Mutational analysis of a nanobody designed against a YdhG-like protein

The target was a bacterial YdhG-like domain-containing protein.

Target sequence: MDEHVNAYIEKQQSPQREICYELRRIILEALPGVQEEMKWGVPSYDHGNYYIVALKTHVNIGFALKGLSKAERLLLKGKGKTMRHLEVFSLEKIEEKRVVKLILLVHERTQVSSTQNKQ

Starting nanobody, numbered sequentially along the chain: DVQLQESGGGSVQAGGSLTLSCTASGLDVDTSAMGWYRQAPGKERELIATIYSDGSKSYKDSVQGRFIITRDNTGDNTKSTVTLQMNRLKPEDTAVYYCNTFDFSTDIDTWGQGTRVTVSS

A model of the two together, with the target as the first chain:
Amino acid sequence: MDEHVNAYIEKQQSPQREICYELRRIILEALPGVQEEMKWGVPSYDHGNYYIVALKTHVNIGFALKGLSKAERLLLKGKGKTMRHLEVFSLEKIEEKRVVKLILLVHERTQVSSTQNKQ
Amino acid sequence: DVQLQESGGGSVQAGGSLTLSCTASGLDVDTSAMGWYRQAPGKERELIATIYSDGSKSYKDSVQGRFIITRDNTGDNTKSTVTLQMNRLKPEDTAVYYCNTFDFSTDIDTWGQGTRVTVSS
């Protein structure tokens, strides 16, 4: 596990810290061997296809939109052209099966060898 | 909408210094990161320096210790000016430098038009 991602999560306040750890676990278990790194100051996965960010009142888990249908994009919040997210306000409200389904959907659409376009 | 105004590029001899500036208006400073990418001829665009909403900074190894990113918020949370002070410049630093912002609450990213930097030997 990446030590810089660990340091990022450790400095967060509760409950964001605990939420970040749980979302990290979910990503790493759903995508065994996925690259974990710090990008733009946040935990990032699969060359930026996913991210975790702690905000003032909640945590966002971000997802790449490449290859998603219009209907699939409506499963996510945000106004981005390349990324959107889910909002997580508490550890108890994480819907793990839903998050895993989205992780795998995005993975299927982006393929591991695909070039990510973050521009 | 976020608007970016870039300035500060130009030509210098190796060993010289330049400062790049980027003013973002319409930006939510509390939820956004600002940074600099560069693209050398025939190369991929690369992230070289970032300043985050909490004021922390990160640098690519190739510029660590030579480049300094700083931020100055101009009176409220709607404008932020970020500077990249580039010291001990090398010919390898020759590139077009792009300011970029990303708002993690909305996922909106914005790119500047690019600022050319040329370092001659």

All structures and changes in binding were predicted by computation, and none was measured experimentally.

1. The first candidate put asparagine in place of Asp107 in the nanobody's CDR3, and predicted binding was sharply reduced. The aspartate had hydrogen-bonded to target Tyr51 and His85 and rested against Met83, Arg84 and His85. With asparagine, no reliable complex could be modelled. The two side chains are nearly the same size, so the negative charge probably mattered, perhaps because target Arg84 lay nearby.

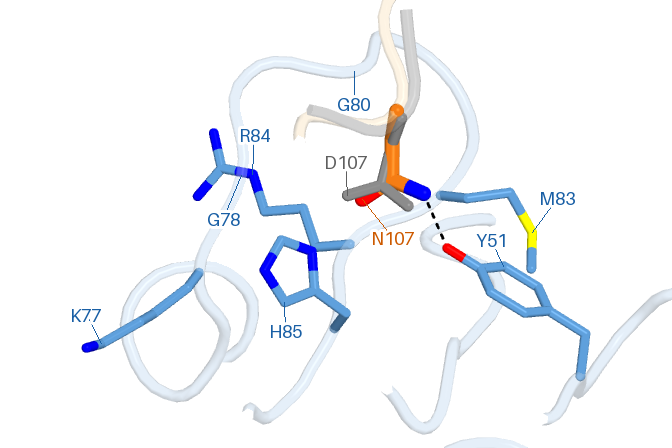
Asparagine (orange) in place of Asp107 (gray), with target Tyr51, Met83, Arg84 and His85 in blue. Dashes in these pictures mark polar contacts in a single prediction; some don't hold up in repeat predictions, and the text doesn't count them.

2. Aspartate in place of Thr106 in CDR3 left predicted binding essentially unchanged. Both residues formed main-chain hydrogen bonds with the backbone of target Lys79 and Gly80. Such bonds need no particular side chain, which may explain the tolerance. The starting design remained the current lead.

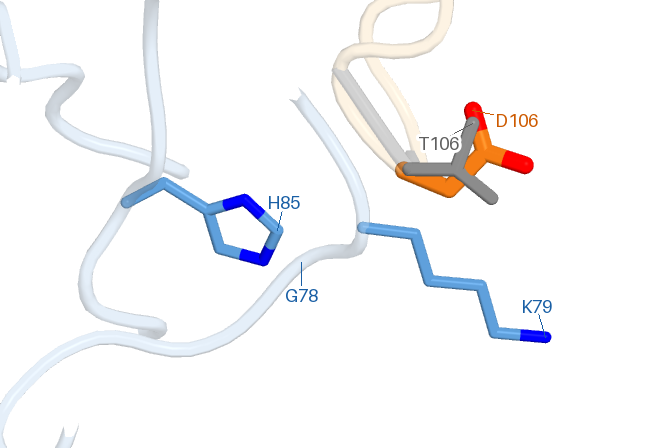
Aspartate in place of Thr106, beside target Gly78, Lys79 and His85.

3. With leucine in place of Gly35 in CDR1, the candidate performed about as well as the current lead in silico and was not kept. Leucine lay against target Trp40, which glycine had only grazed, and nanobody Phe102 and Phe104 also gained contact with that ring. However, nanobody Ala33, Tyr37 and Thr50 lost their packing against it, so the gains and losses may have cancelled.

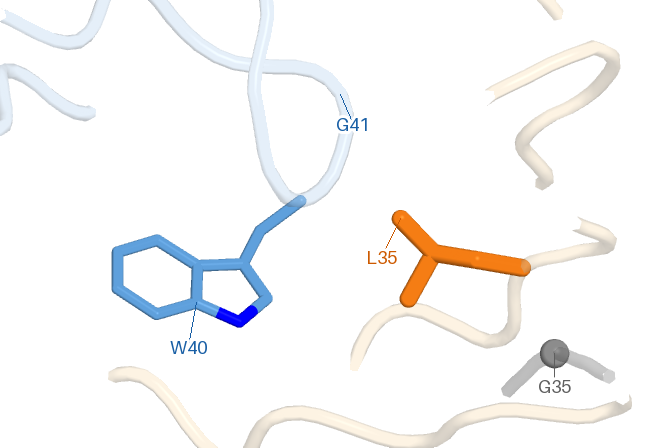
Leucine in place of Gly35, beside target Trp40 and Gly41.

4. Leucine in place of Phe104 in CDR3 was predicted to stabilize the complex, and this candidate became the current lead. Leucine retained the packing against target Val42, Tyr51 and Val53 and the main-chain hydrogen bond to Asn60, while its backbone gained a bond to Tyr51. Nanobody Phe102 also reached target Trp40, although some contacts elsewhere disappeared. The smaller hydrophobic side chain may have let the loop settle better against the target's strands.

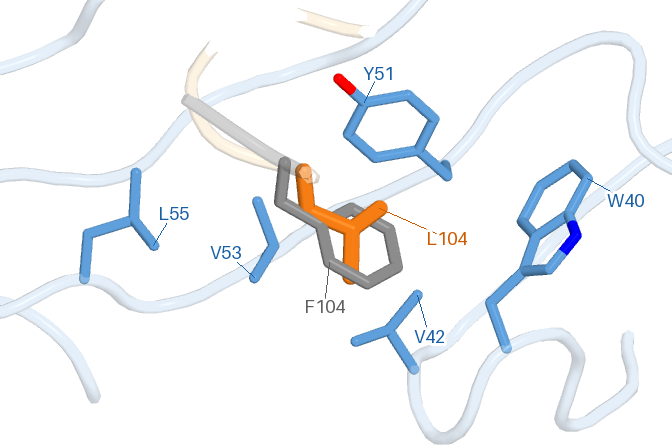
Leucine in place of Phe104, among target Val42, Tyr51 and Val53.

5. Threonine in place of Ser32 in CDR1 improved predicted binding and was carried forward. Neither residue touched the target consistently, so the contacts did not explain the gain.

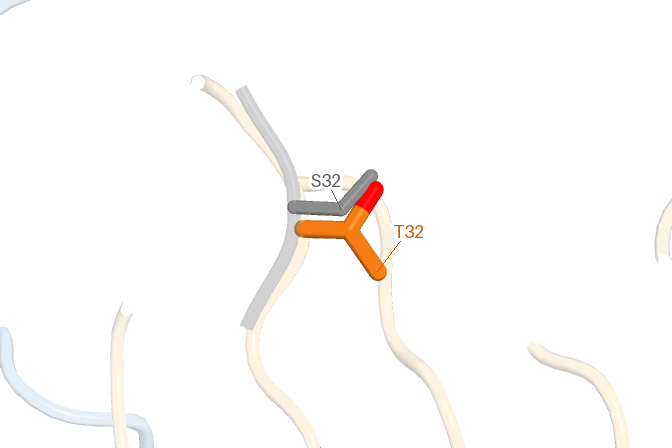
Threonine in place of Ser32, with no target residue near enough to draw.

6. A candidate with leucine in place of Tyr52 in CDR2 underperformed in silico and was set aside. Tyrosine had covered target Gly41 and Val42, whereas leucine reached only Gly41, and nanobody Thr31 lost contact with target Leu55. In this background, the broad aromatic ring seemed to cover the surface better.

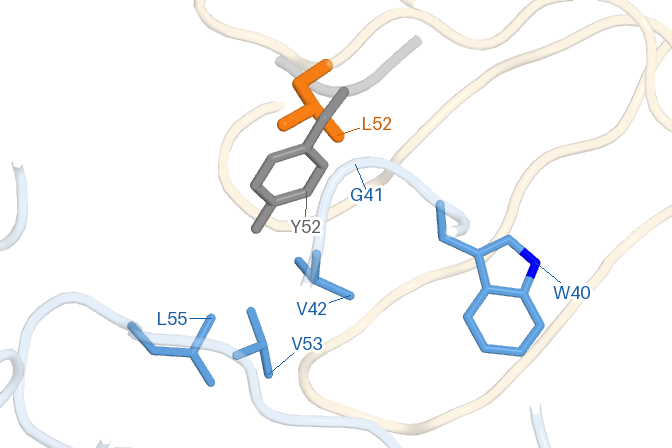
Leucine in place of Tyr52, near target Gly41, Val42 and Leu55.

7. Phenylalanine in place of Thr50 and asparagine in place of Ser56, both in CDR2, together improved predicted binding and entered the current lead. Phenylalanine met target Trp40 as threonine had, but offered the indole a larger, aromatic surface. Asparagine hydrogen-bonded to the backbone of target Gly41, which serine had scarcely reached. In the nanobody framework, Tyr37 gained a hydrogen bond to target Trp40 and Leu47 packed against the same residue. Either mutation, or both, could have produced the gain.

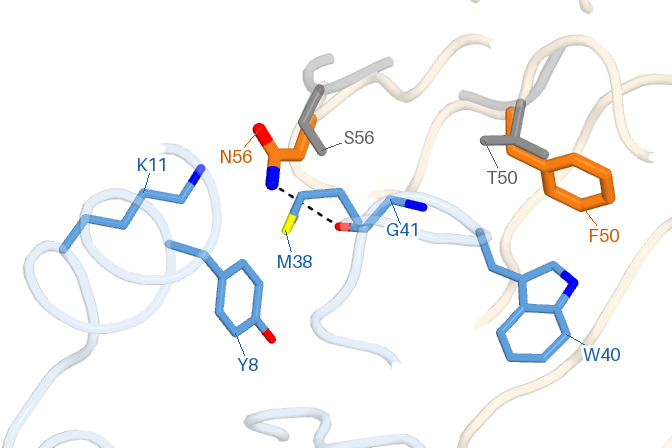
Phenylalanine in place of Thr50 and asparagine in place of Ser56, near target Tyr8, Lys11, Trp40 and Gly41.

8. Tryptophan in place of Asp54 in CDR2, with tyrosine in place of both Ser105 and Asp107 in CDR3, was predicted to destabilize the complex severely. In the current lead, Asp54 formed a salt bridge with target Lys11, Ser105 lightly touched the target, and Asp107 bonded to target Tyr51 and His85. The candidate had no dependable binding geometry and was dropped. Lost charge and added bulk were both plausible causes.

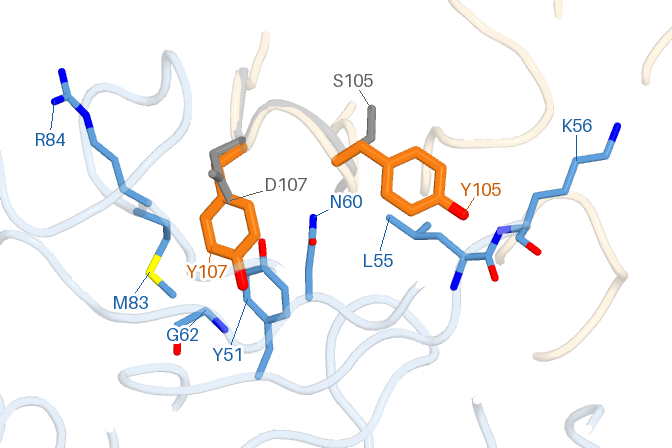
Tyrosine in place of Ser105 and Asp107, superimposed on the earlier lead's pose, near target Tyr51, Leu55, Asn60, Met83 and Arg84.

9. Glutamate in place of both Ser58 in CDR2 and Asp107 greatly reduced predicted binding, and neither mutation was kept. Glu107 preserved the charge and the hydrogen bonds to target Tyr51 and His85. Glu58 lost serine's packing against target Met38 and its bond to the Gly41 backbone, while nanobody Leu47 lost contact with target Lys39 and Trp40. This suggested that a long, charged residue fitted poorly at position 58, although a cost from Glu107 could not be excluded.

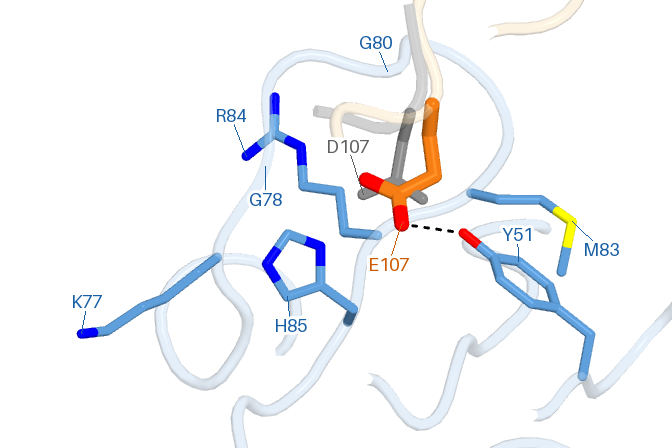
Glutamate in place of Asp107, beside target Tyr51, Met83, Arg84 and His85.

10. Tryptophan in place of Asp107 underperformed by a wide margin in silico and was discarded. The nanobody could no longer be placed reliably on the target. As with asparagine, the carboxylate that had bonded to target Tyr51 and His85 was gone, and the bulky indole may also have crowded the site.

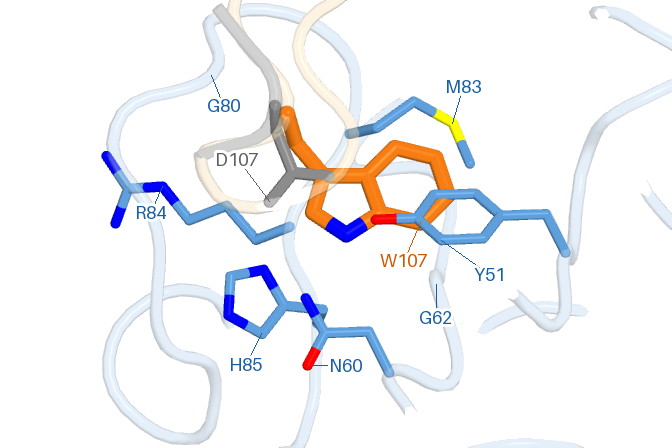
Tryptophan in place of Asp107, superimposed on the earlier lead's pose, beside target Tyr51, Met83, Arg84 and His85.

11. The next candidate combined leucine in place of Tyr52, tryptophan in place of Phe102 and asparagine in place of Asp109. It outperformed the current lead in silico and replaced it. In CDR3, Trp102 presented a larger ring to the same target residues, Trp40, Tyr51 and Met83, while position 109 went from grazing target Thr82 to having no persistent contact. Leu52 touched target Val42 but gave up Gly41 and Val53. Nanobody Asn56 gained packing against target Tyr8 and a hydrogen bond to Lys11, whereas nanobody Leu104 lost its contact with target Val42 and its bond to Tyr51. Since Leu52 alone had been unfavorable, the other mutations probably offset or altered its effect.

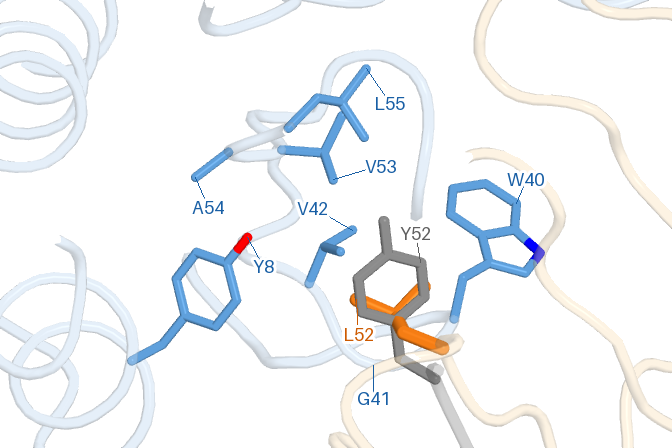
Leucine in place of Tyr52, near target Tyr8, Gly41, Val42 and Val53.

12. With threonine in place of Phe50, serine in place of Asp54 and phenylalanine in place of Trp102, predicted binding was much reduced, and the current lead stood. Positions 50 and 102 kept their target partners, and position 54 had no lasting contact before or after. However, nanobody Leu52 lost target Val42, and nanobody Asn56 lost target Tyr8 and Gly41. Smaller side chains around target Trp40 may have supported CDR2 less well.

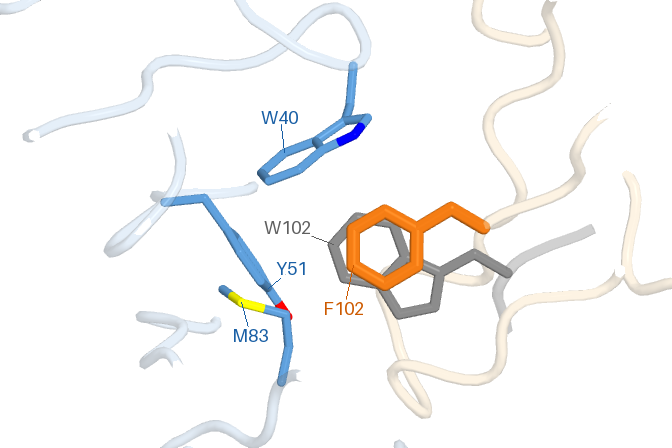
Phenylalanine in place of Trp102, among target Trp40, Tyr51 and Met83.

13. Threonine in place of both Phe50 and Lys57 in CDR2 was predicted to destabilize the complex substantially and was not adopted. Thr50 still touched target Trp40, but nanobody Leu52 again lost target Val42, and nanobody Asn56 lost target Tyr8 and Lys11. Lys57 had only brushed target Gly41, so removal of the phenyl ring was the likelier cause, though it was not tested alone.

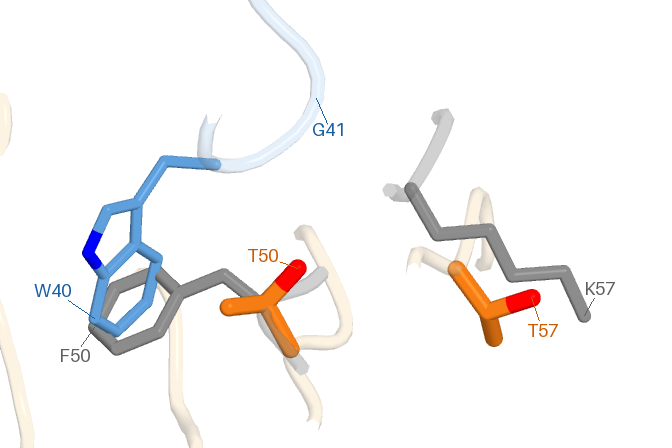
Threonine in place of Phe50 and Lys57, beside target Trp40 and Gly41.

14. A candidate with tyrosine in place of both Ser58 and Ser105 markedly underperformed in silico and was rejected. Ser58 had nestled against target Met38 and hydrogen-bonded to the backbone of Trp40 and Gly41, while nanobody Ser105 had skimmed target His85. No convincing complex emerged with the tyrosines, suggesting that at least one site lacked room for a ring.

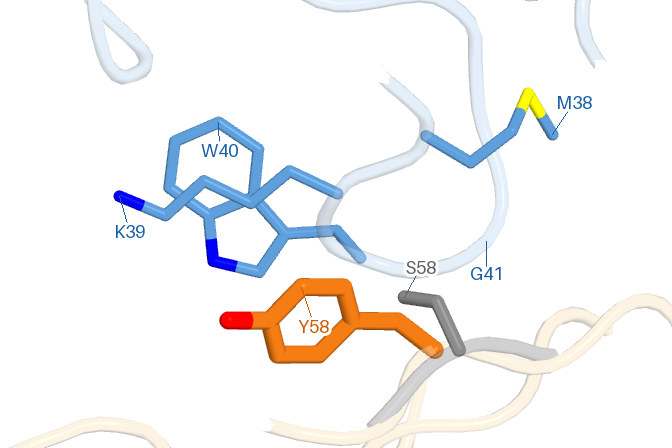
Tyrosine in place of Ser58, superimposed on the earlier lead's pose, beside target Met38, Lys39, Trp40 and Gly41.

15. Threonine in place of Phe50 with serine in place of Asn56 strongly reduced predicted binding, so the current lead was retained. Thr50 touched target Trp40 and bonded to the Gly41 backbone. Ser56 kept the bond to target Lys11 but lost Tyr8 and Gly41, and nanobody Ser58 lost target Met38 and its bond to Trp40. This reversal of candidate 7 supported the value of the pair without separating its members.

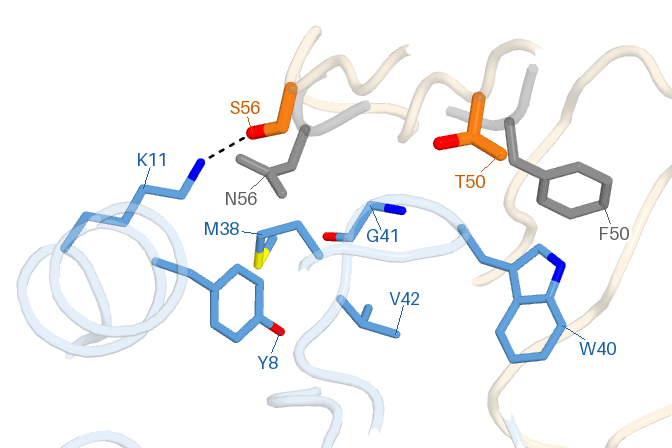
Threonine in place of Phe50 and serine in place of Asn56, near target Tyr8, Lys11, Met38, Trp40 and Gly41.

16. Leucine in place of Phe50 was predicted to destabilize the complex greatly and was not kept. Phenylalanine had packed against target Trp40, and with leucine the binding geometry became uncertain. This single mutation isolated position 50 and suggested that hydrophobicity alone was insufficient, with a flat aromatic ring better matching the target's indole.

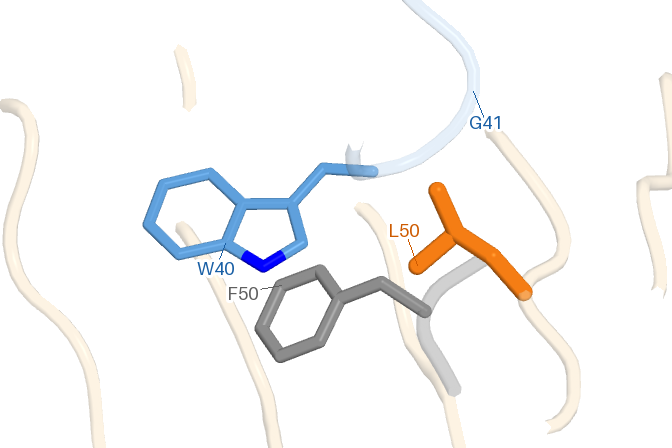
Leucine in place of Phe50, beside target Trp40 and Gly41.

17. Threonine in place of both Leu52 and Ser58, together with proline in place of Leu104, reduced predicted binding and was set aside. Position 52 shifted from target Val42 to Gly41, and Thr58 lacked serine's bond to the target Trp40 backbone. Nanobody Asn56 also lost target Tyr8 and its bond to Gly41. Pro104 kept the main-chain bond to target Asn60 and touched Val53, so the cost may have arisen mainly in CDR2.

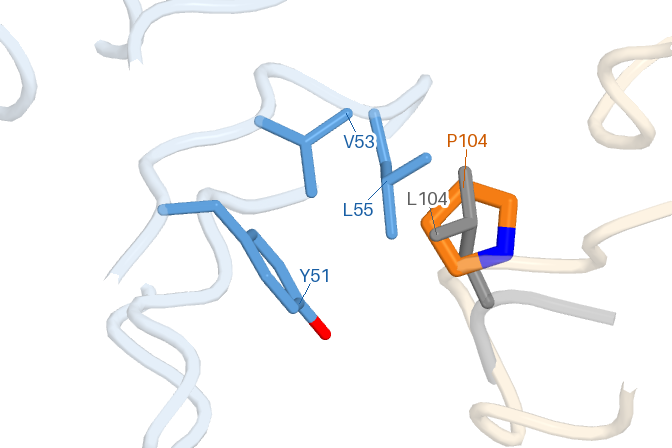
Proline in place of Leu104, near target Tyr51, Val53 and Leu55.

18. With lysine in place of Leu104, the candidate heavily underperformed in silico and was dropped. Leucine's backbone had bonded to target Asn60, but lysine gave no trustworthy model of the complex. Placing a charge beside the nonpolar target residues Val53 and Leu55 probably cost favorable interactions with water.

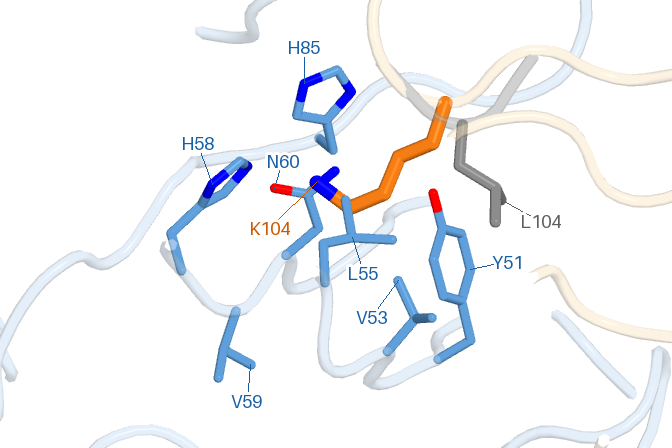
Lysine in place of Leu104, superimposed on the earlier lead's pose, near target Tyr51, Val53, Leu55 and Asn60.

19. Arginine in place of Leu104 sharply reduced predicted binding, leaving the current lead in place. Again no reliable arrangement was found, so the fate of the bond to target Asn60 was unknown. Phenylalanine, leucine and proline had all been accommodated here, suggesting that this patch suited nonpolar residues over long, positively charged ones.

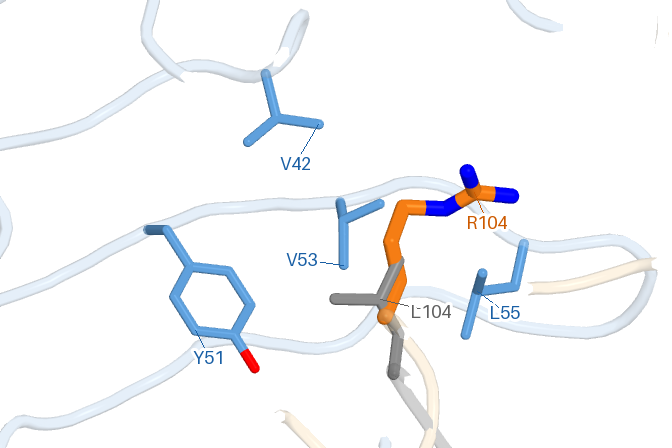
Arginine in place of Leu104, near target Val42, Tyr51, Val53 and Leu55.

Candidate 11 was the best design overall and far outperformed the starting nanobody in silico. It had accumulated Leu104, Thr32, Phe50, Asn56, Leu52, Trp102 and Asn109, and its interface was predicted with confidence.

Final sequence: DVQLQESGGGSVQAGGSLTLSCTASGLDVDTTAMGWYRQAPGKERELIAFILSDGNKSYKDSVQGRFIITRDNTGDNTKSTVTLQMNRLKPEDTAVYYCNTWDLSTDINTWGQGTRVTVSS

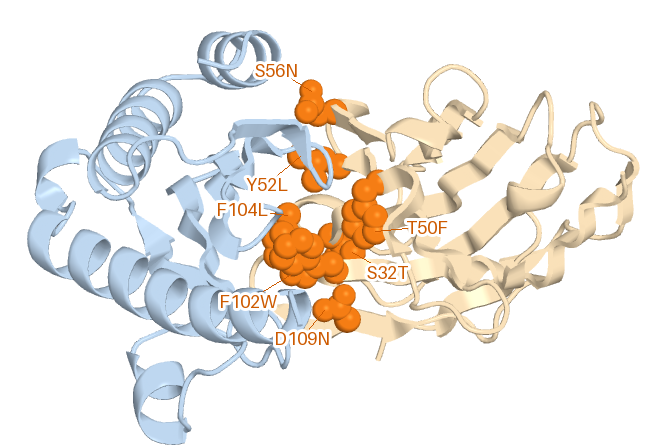
The final complex, with the target in pale blue, the nanobody in pale orange and the side chains that differ from the start as orange spheres.

The predictions favored a binder that surrounded target Trp40, with an aromatic ring at nanobody position 50, packing from Leu47 and Trp102, and a hydrogen bond from Tyr37. Compact polar residues suited the neighboring CDR2 sites, where Ser58 bonded to the backbone of target Trp40 and Gly41, and nanobody Asn56 reached target Tyr8, Lys11 and Gly41. Nanobody Leu52, Trp102 and Asn109 were favored as a group, and Thr32 helped without an evident contact.

In CDR3, the predictions favored a modest hydrophobic side chain at 104, main-chain hydrogen bonds from positions 104 and 106 to target Asn60 and Lys79 respectively, and nanobody Ile108 against that lysine. They also favored aspartate at 107, beside target Met83, Arg84 and His85. They argued against neutral or bulky replacements for that aspartate, positive charge at 104 and loss of the ring at 50, and, less certainly because the mutations came in combinations, against large side chains at 58 and 105.